Scientist: How can a small helical binder grip a surface where acidic and basic side chains lie among exposed loops, with water competing for every polar contact? The target is a Bacteroidota 5'(3')-deoxyribonucleotidase.

Target: MEKPIVFIDMDGVLADLGAGAKASPLFQEDQYKNDPDDIPDIFENLPPIKDAIEAVNKLHDTKRFDLFILTTAPWDNPSAWMHKRTWIEKHFGDKFYQKIIITHRKDLLIGDYLIDDRTARGASEFKGKHIHFGWDYVNQKDNEYPNWESVLEFFDCN

Starting minibinder: QPSPEGKRLLRKLDEHAEDARQEGNPEAHRQLRIAYAVFRRELLANGEVDPKSVYAVLDEYSLPIQ

Predicted complex (target, then binder):
């Protein structure tokens, strides 16, 4: 019996880019104000999203799922391409060894679930189930799965 | 000969326009596409584009950070 493939986004799901951006003095500069992911080294030490580390460890430890990171990285910030990798190792050790995917086209990936707070970069066209996480930035309201407690409830991993 | 900075600014507009489309924000998508076309014409004609004008459009139509 094959395990379900679960893709997990980073920004706004595991790592708090919003908090990192607001803490950076560069955030007020024109070039970064609408593209804070372009701030050099911003991804190195982002604080985790509430309960994210514990929840992912719970999912991993059940042995019921095949977990992958599925994230974007900003084209104009090469440090992000390195630091997204090192951030995962810092917080999860080797749990995601050879299971990190960086792409601008999430719709090209074949899998059962995508935990992602946004619908951009192909997430809205993902062929499995989009577990719409966190906050709806367009409409200023909770998404269907506003927090990790709700995600664990969906997977029956409380 | 378009400047590298002008090309980067056009890429940013294109990225935000596509994000707006995929996020279900058709008004922002439409306005960012119009701005892209205007600034592309300026870049091709003058070799550069005014960054302040591009950032003003992004300030108006980009998704907020939370």
């Amino acid at each position: 019996m094959e395990k379900p493939i679960v893709f997990i986004d980073m920004d706004g799901v595991l790592a708090d880019l919003g908090a990192g951006a607001k803490a950076s003095p560069l955030f007020q500069e024109d070039q970064y104000k609408n593209d804070p992911d372009d701030i050099p080294d911003i991804f190195e030490n982002l604080p985790p999203i509430k309960d994210a580390i514990e929840a992912v460890n719970k999912l991993h430890d059940t042995k019921r799922f095949d977990l992958f990171i599925l994230t974007t990285a900003p084209w104009d910030n090469p440090s992000a391409w390195m630091h997204k990798r090192t951030w995962i190792e810092k917080h999860f050790g080797d749990k995601f060894y050879q299971k990190i995917i960086i792409t601008h086209r999430k719709d090209l990936l074949i899998g059962d679930y995508l935990i992602d707070d946004r619908t951009a970069r192909g997430a809205s066209e993902f062929k499995g189930k989009h577990i719409h996480f966190g906050w709806d930035y367009v409409n200023q309201k909770d998404n269907e799965y506003p927090n990790w407690e709700s995600v664990l409830e969906f997977f029956d991993c409380n | 000969q378009p400047s590298p900075e002008g090309k980067r600014l056009l890429r940013k507009l294109d990225e935000h326009a596509e994000d707006a489309r995929q996020e279900g924000n058709p008004e922002a998508h439409r306005q960012l596409r119009i701005a892209y076309a205007v600034f592309r014409r300026e870049l091709l004609a003058n070799g550069e584009v005014d960054p302040k004008s591009v950032y003003a459009v992004l300030d108006e139509y980009s998704l907020p950070i939370q």

Colleague: All structures and binding outcomes here are computed predictions, not assay measurements.

Scientist: Take E23D+I65V in the binder. E23 in helix 1 pairs with target R118 and hydrogen-bonds to T119 and A120; loop residue I65 rests on target F27 and P36. What happens?

Colleague: Predicted binding is improved, and this becomes the working design. Both shorter side chains keep those partners, and binder L63 gains target Y137. The fit may be closer, but neither mutation can be credited alone.

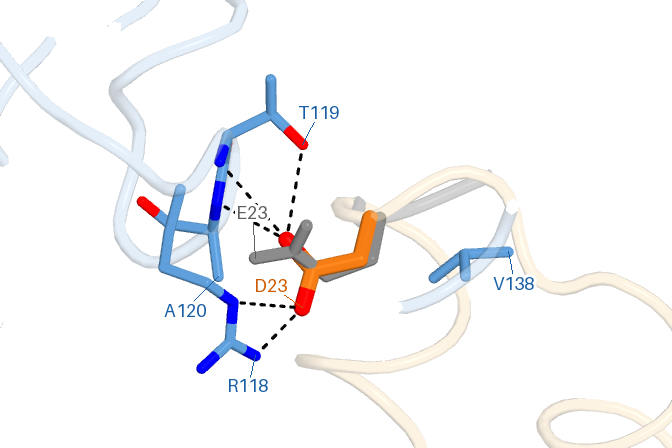
E23D, with the old side chain gray, the new orange, and target R118, T119 and A120 blue. Throughout, dashed lines are the polar contacts of just the one model drawn; a bond that most other predictions lack is treated as absent in the text.

Scientist: What about K12I? This helix 1 lysine lies against target D35 and forms salt bridges with D38 and D76.

Colleague: The predicted effect is strongly negative. No reliable pose emerges, probably because isoleucine cannot balance the clustered negative charges.

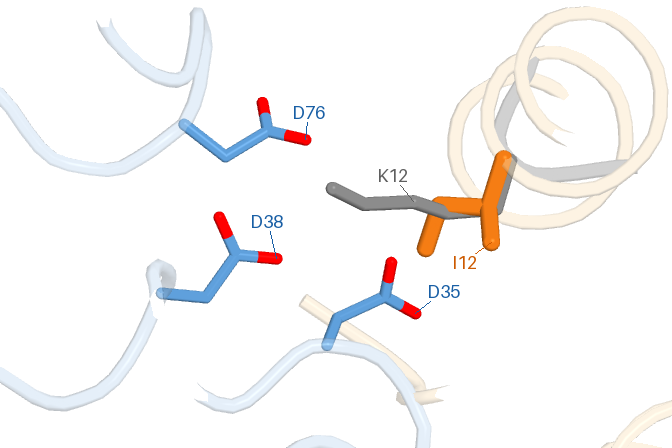
K12I overlaid on the earlier pose, with target D35, D38 and D76.

Scientist: And R11M+K12M, changing that lysine and its neighbour, which grazes target W75 and D76?

Colleague: It comes out far behind in the prediction. M11 has no stable contact and M12 only brushes target D35, suggesting that length cannot substitute for charge.

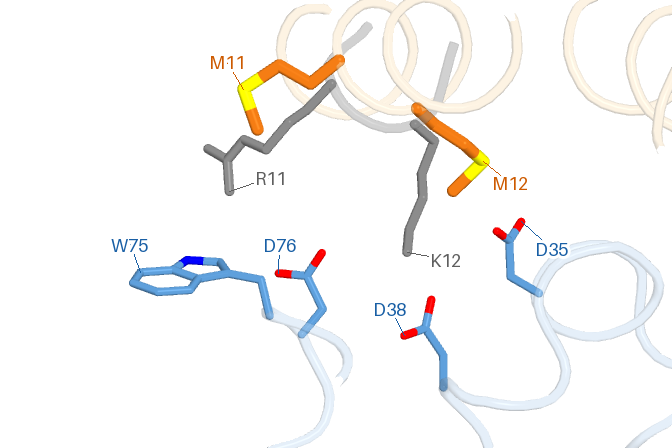
R11M+K12M beside target D35, D38, W75 and D76.

Scientist: How does R11F+L63S+Q66V fare? In the binder's tail, L63 touches target Y137 and V138, while Q66 meets K22 and Y137.

Colleague: Predicted binding is reduced. F11 finds no lasting partner, S63 skims target R118, and V66 shifts to target G18 and F27. Lost packing around Y137 may contribute.

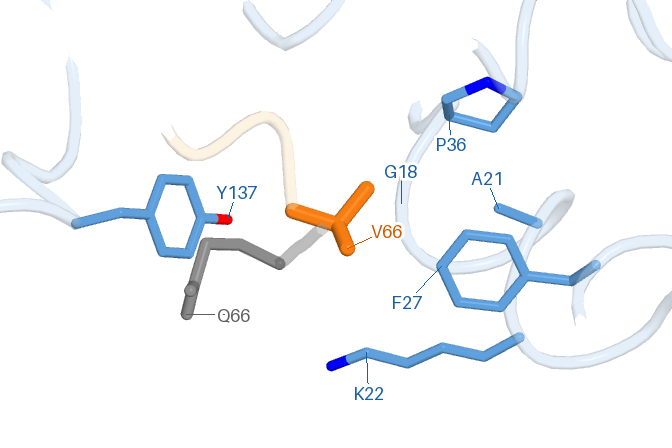
Q66V among target G18, K22, F27 and Y137.

Scientist: In R8L+Y55A, R8 in helix 1 grazes target D76, and Y55 in helix 3 covers target D30 and Q31. The result?

Colleague: This step comes out behind in the prediction. L8 still grazes D76, while A55 keeps only D30. Losing the ring may matter, though its effect isn't isolated.

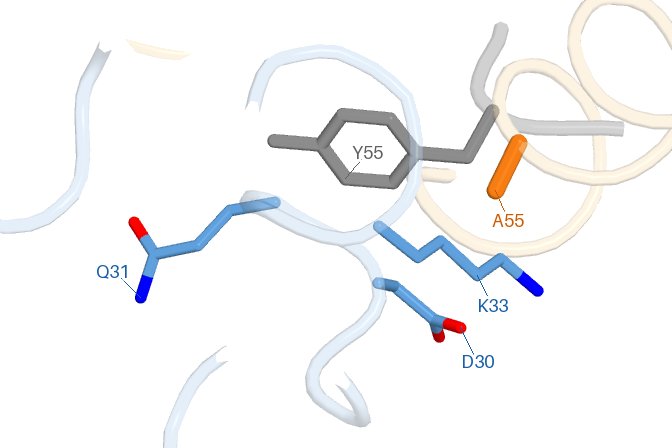
Y55A near target D30, Q31 and K33.

Scientist: H16 in helix 1 touches target N34 and hydrogen-bonds to D35. What does H16R do?

Colleague: The predicted effect is positive, so it joins the working design. R16 forms a salt bridge with D35; a dependable positive charge probably suits this acidic patch better than mostly neutral histidine.

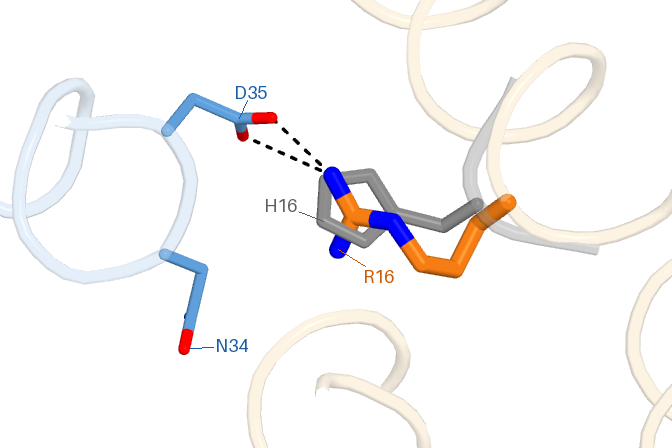
H16R beside target N34 and D35.

Scientist: And L58M, where the helix 3 leucine just reaches target N34?

Colleague: Predicted binding is reduced. Methionine touches N34 just as lightly, and the mixed gains and losses elsewhere offer no clear explanation.

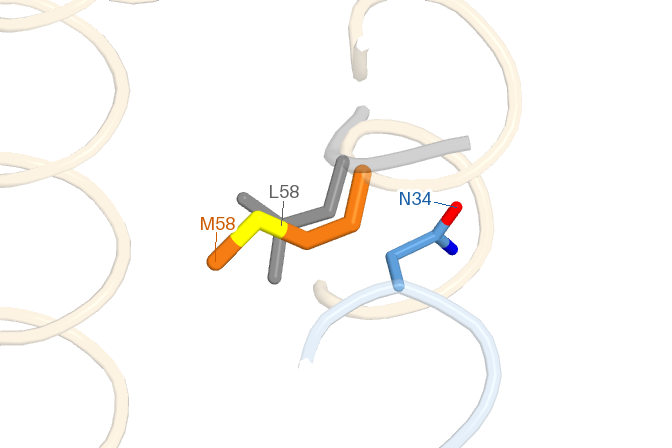
L58M next to target N34.

Scientist: What of R8M+Q22K in helix 1? R8 now lies against target D76, while Q22 touches target A120 and hydrogen-bonds to T119, G122 and S124.

Colleague: The pair falls far behind in the prediction, without a trustworthy pose. Lysine may fit glutamine's hydrogen-bonding site poorly, but either mutation could be responsible.

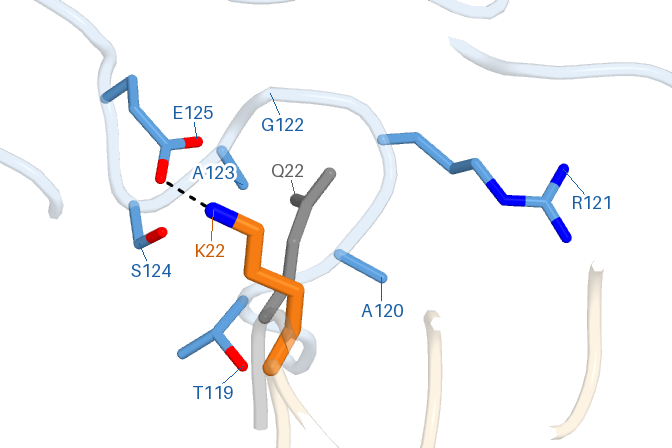
Q22K along target residues T119 to E125.

Scientist: Consider I34A+V54Y+L63P. I34 in helix 2 and V54 in helix 3 lack stable target contacts; L63 sits on target Y137 and V138.

Colleague: It comes out ahead in the prediction, and all three enter the working design. A34 and Y54 remain unengaged, P63 keeps Y137, and binder R8 and K12 gain salt bridges to target D76 and D35, respectively. A stiffer tail or altered helix packing might explain it.

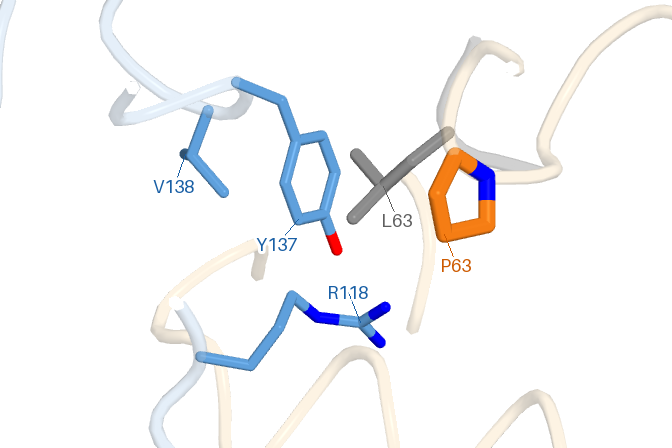
L63P near target R118, Y137 and V138.

Scientist: E15 in helix 1 now pairs with target R121. What about E15P?

Colleague: Predicted binding is essentially unchanged, and E15 stays. P15 loses that salt bridge, so it appears dispensable. The contacts don't explain why a helix-disrupting proline is tolerated.

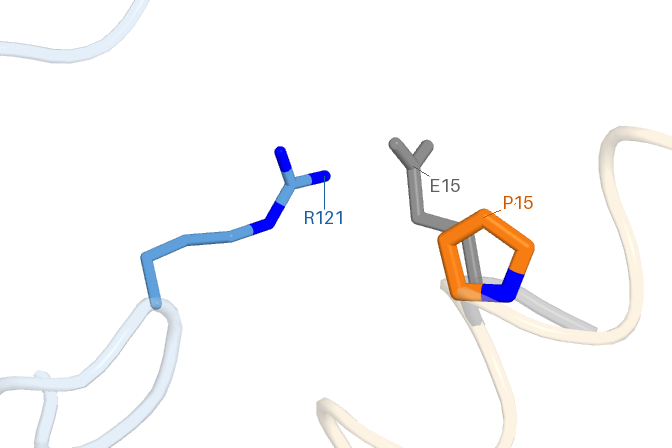
E15P beside target R121.

Scientist: And V65H, at the tail valine against target F27 and P36?

Colleague: The predicted effect is negative. H65 keeps P36 but loses F27, suggesting that polar histidine suits this hydrophobic patch less well.

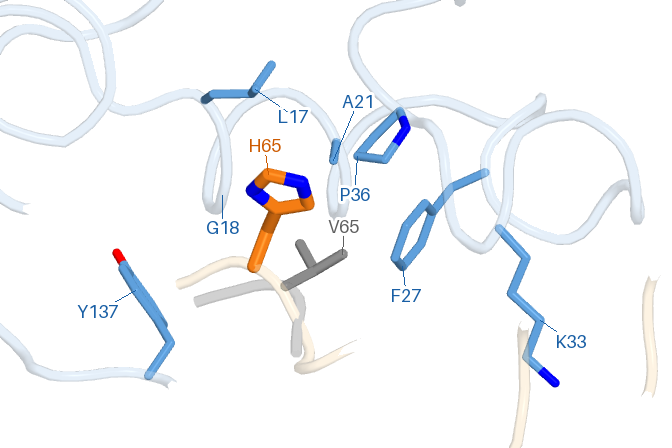
V65H with target F27, P36 and Y137.

Scientist: How about E15W+L58H+P64Y? The old residues touch target R121, N34 and, from the tail, Y137, respectively.

Colleague: Predicted binding is greatly reduced. W15 has no stable partner, H58 hydrogen-bonds to target N34 and D35, and Y64 moves onto target L17, P36 and D37. Binder V65 loses P36, so the tyrosine may displace the tail.

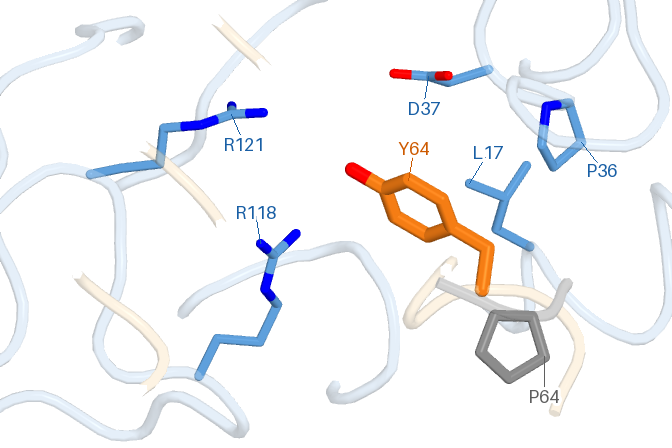
P64Y, with the old binder overlaid on the new pose, near target L17, P36 and D37.

Scientist: In D19G+N25Y, D19 in helix 1 touches target A120 and pairs with R121, while loop residue N25 meets target V138. What follows?

Colleague: This step lands far behind in the prediction. Y25 adds a hydrogen bond to target D136, but G19 only skims target R118 and A120. Glycine removes a salt bridge and may loosen the helix.

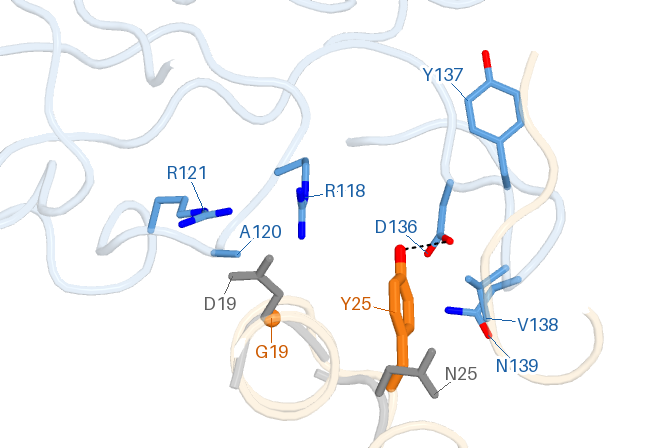
D19G+N25Y among target A120, R121, D136 and V138.

Scientist: What does R8H do, given the arginine's salt bridge to target D76?

Colleague: The predicted effect is roughly neutral, and R8 stays. H8 hydrogen-bonds to D76, which apparently suffices.

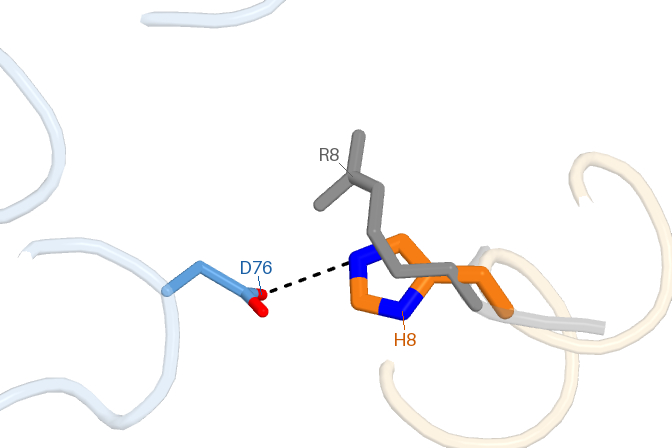
R8H next to target D76.

Scientist: And K12H+N25S+S62A? K12 pairs with target D35 and D38; loop residues N25 and S62 touch target V138 and N34, respectively.

Colleague: Predicted binding is sharply reduced, and the binder's placement is uncertain. Losing the lysine's charge is a plausible cause, consistent with K12I.

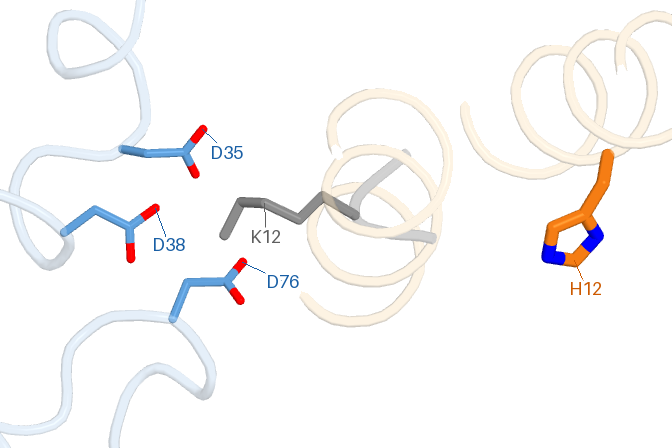
K12H overlaid on the earlier pose, with target D35, D38 and D76.

Scientist: What about K12I+D19E+Q22N, which face the target's aspartate cluster, R121 and the T119 to G122 loop, respectively?

Colleague: The predicted effect is strongly negative, with no dependable pose. K12I does that alone, so little can be inferred about the other mutations.

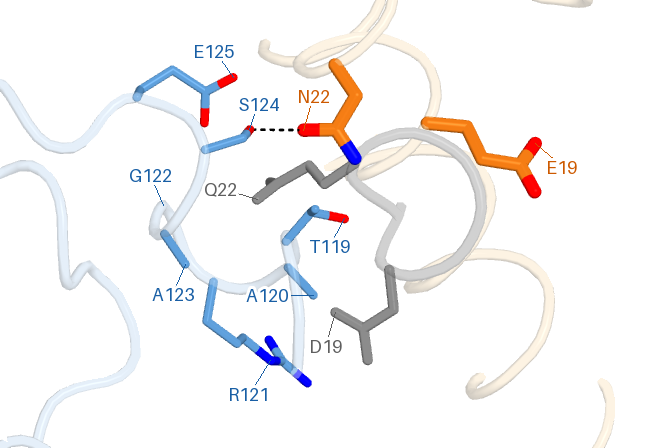
D19E+Q22N along target residues T119 to E125.

Scientist: Take D23N+L58Q. D23 pairs with target R118 and hydrogen-bonds to T119, A120 and Y137; L58 rests on target N34.

Colleague: It comes out far behind in the prediction. N23 keeps most contacts but loses the R118 salt bridge and Y137 hydrogen bond, while Q58 adds a bond to target D35. The missing charge probably matters, although L58M suggests position 58 is sensitive too.

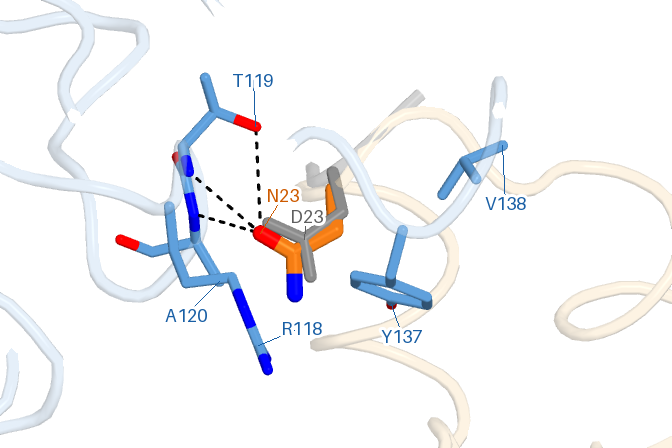
D23N beside target R118, T119, A120 and Y137.

Scientist: And E15W+P64G+V65L? E15 meets target R121, P64 target Y137, and V65 target F27 and P36.

Colleague: Predicted binding is much reduced. W15 lies against target H104 and R121, G64 only brushes target N34, and L65 loses F27. A more flexible, poorly seated tail may be responsible.

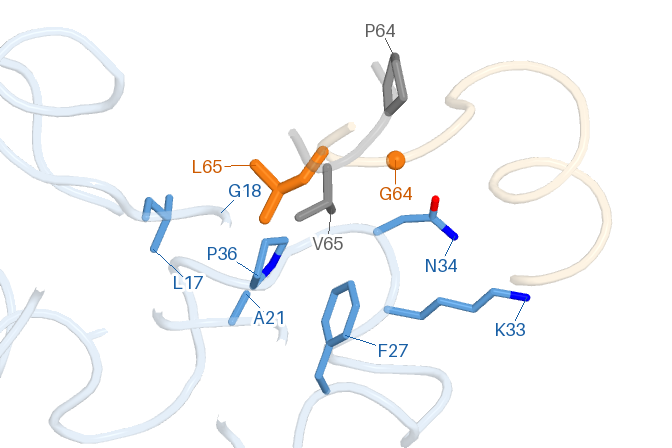
P64G+V65L near target F27, N34 and P36.

Scientist: Which design is best overall?

Colleague: The one carrying H16R+E23D+I34A+V54Y+L63P+I65V. It comes out far ahead of the start in the prediction, with a confidently modelled interface.

Its sequence: QPSPEGKRLLRKLDERAEDARQDGNPEAHRQLRAAYAVFRRELLANGEVDPKSYYAVLDEYSPPVQ

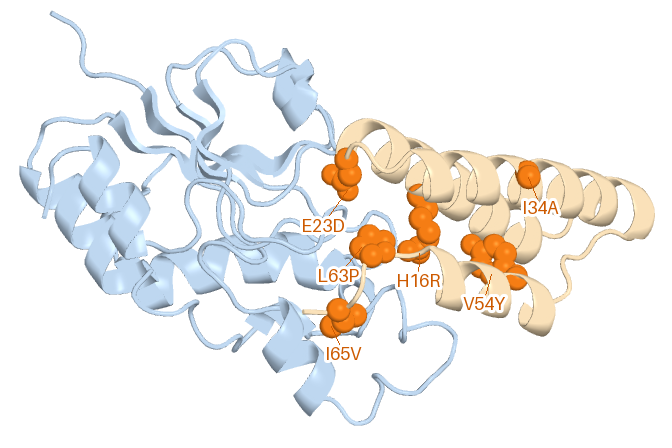
The final complex, with the target pale blue, the binder pale orange and mutated side chains as orange spheres.

Scientist: So what does this target want from a binder?

Colleague: The predictions favor a helix with two charged zones. Positive K12 and R16 face the target's acidic patch around D35 and D38, while negative D19 and D23 meet target R121 and R118, with binder Q22 bonding to the adjacent backbone. Single mutations support positions 12 and 16; evidence for the others comes from combinations. Position 8 accepts arginine or histidine, and the salt bridge at 15 seems optional.

Elsewhere they favor keeping binder Y55 and L58, prolines at 63 and 64 against target Y137, and a compact hydrophobic residue such as V65 on target F27 and P36. They argue against removing K12's charge or placing histidine at 65 and, less certainly, against neutralizing D23 or putting glycine at 19 or 64.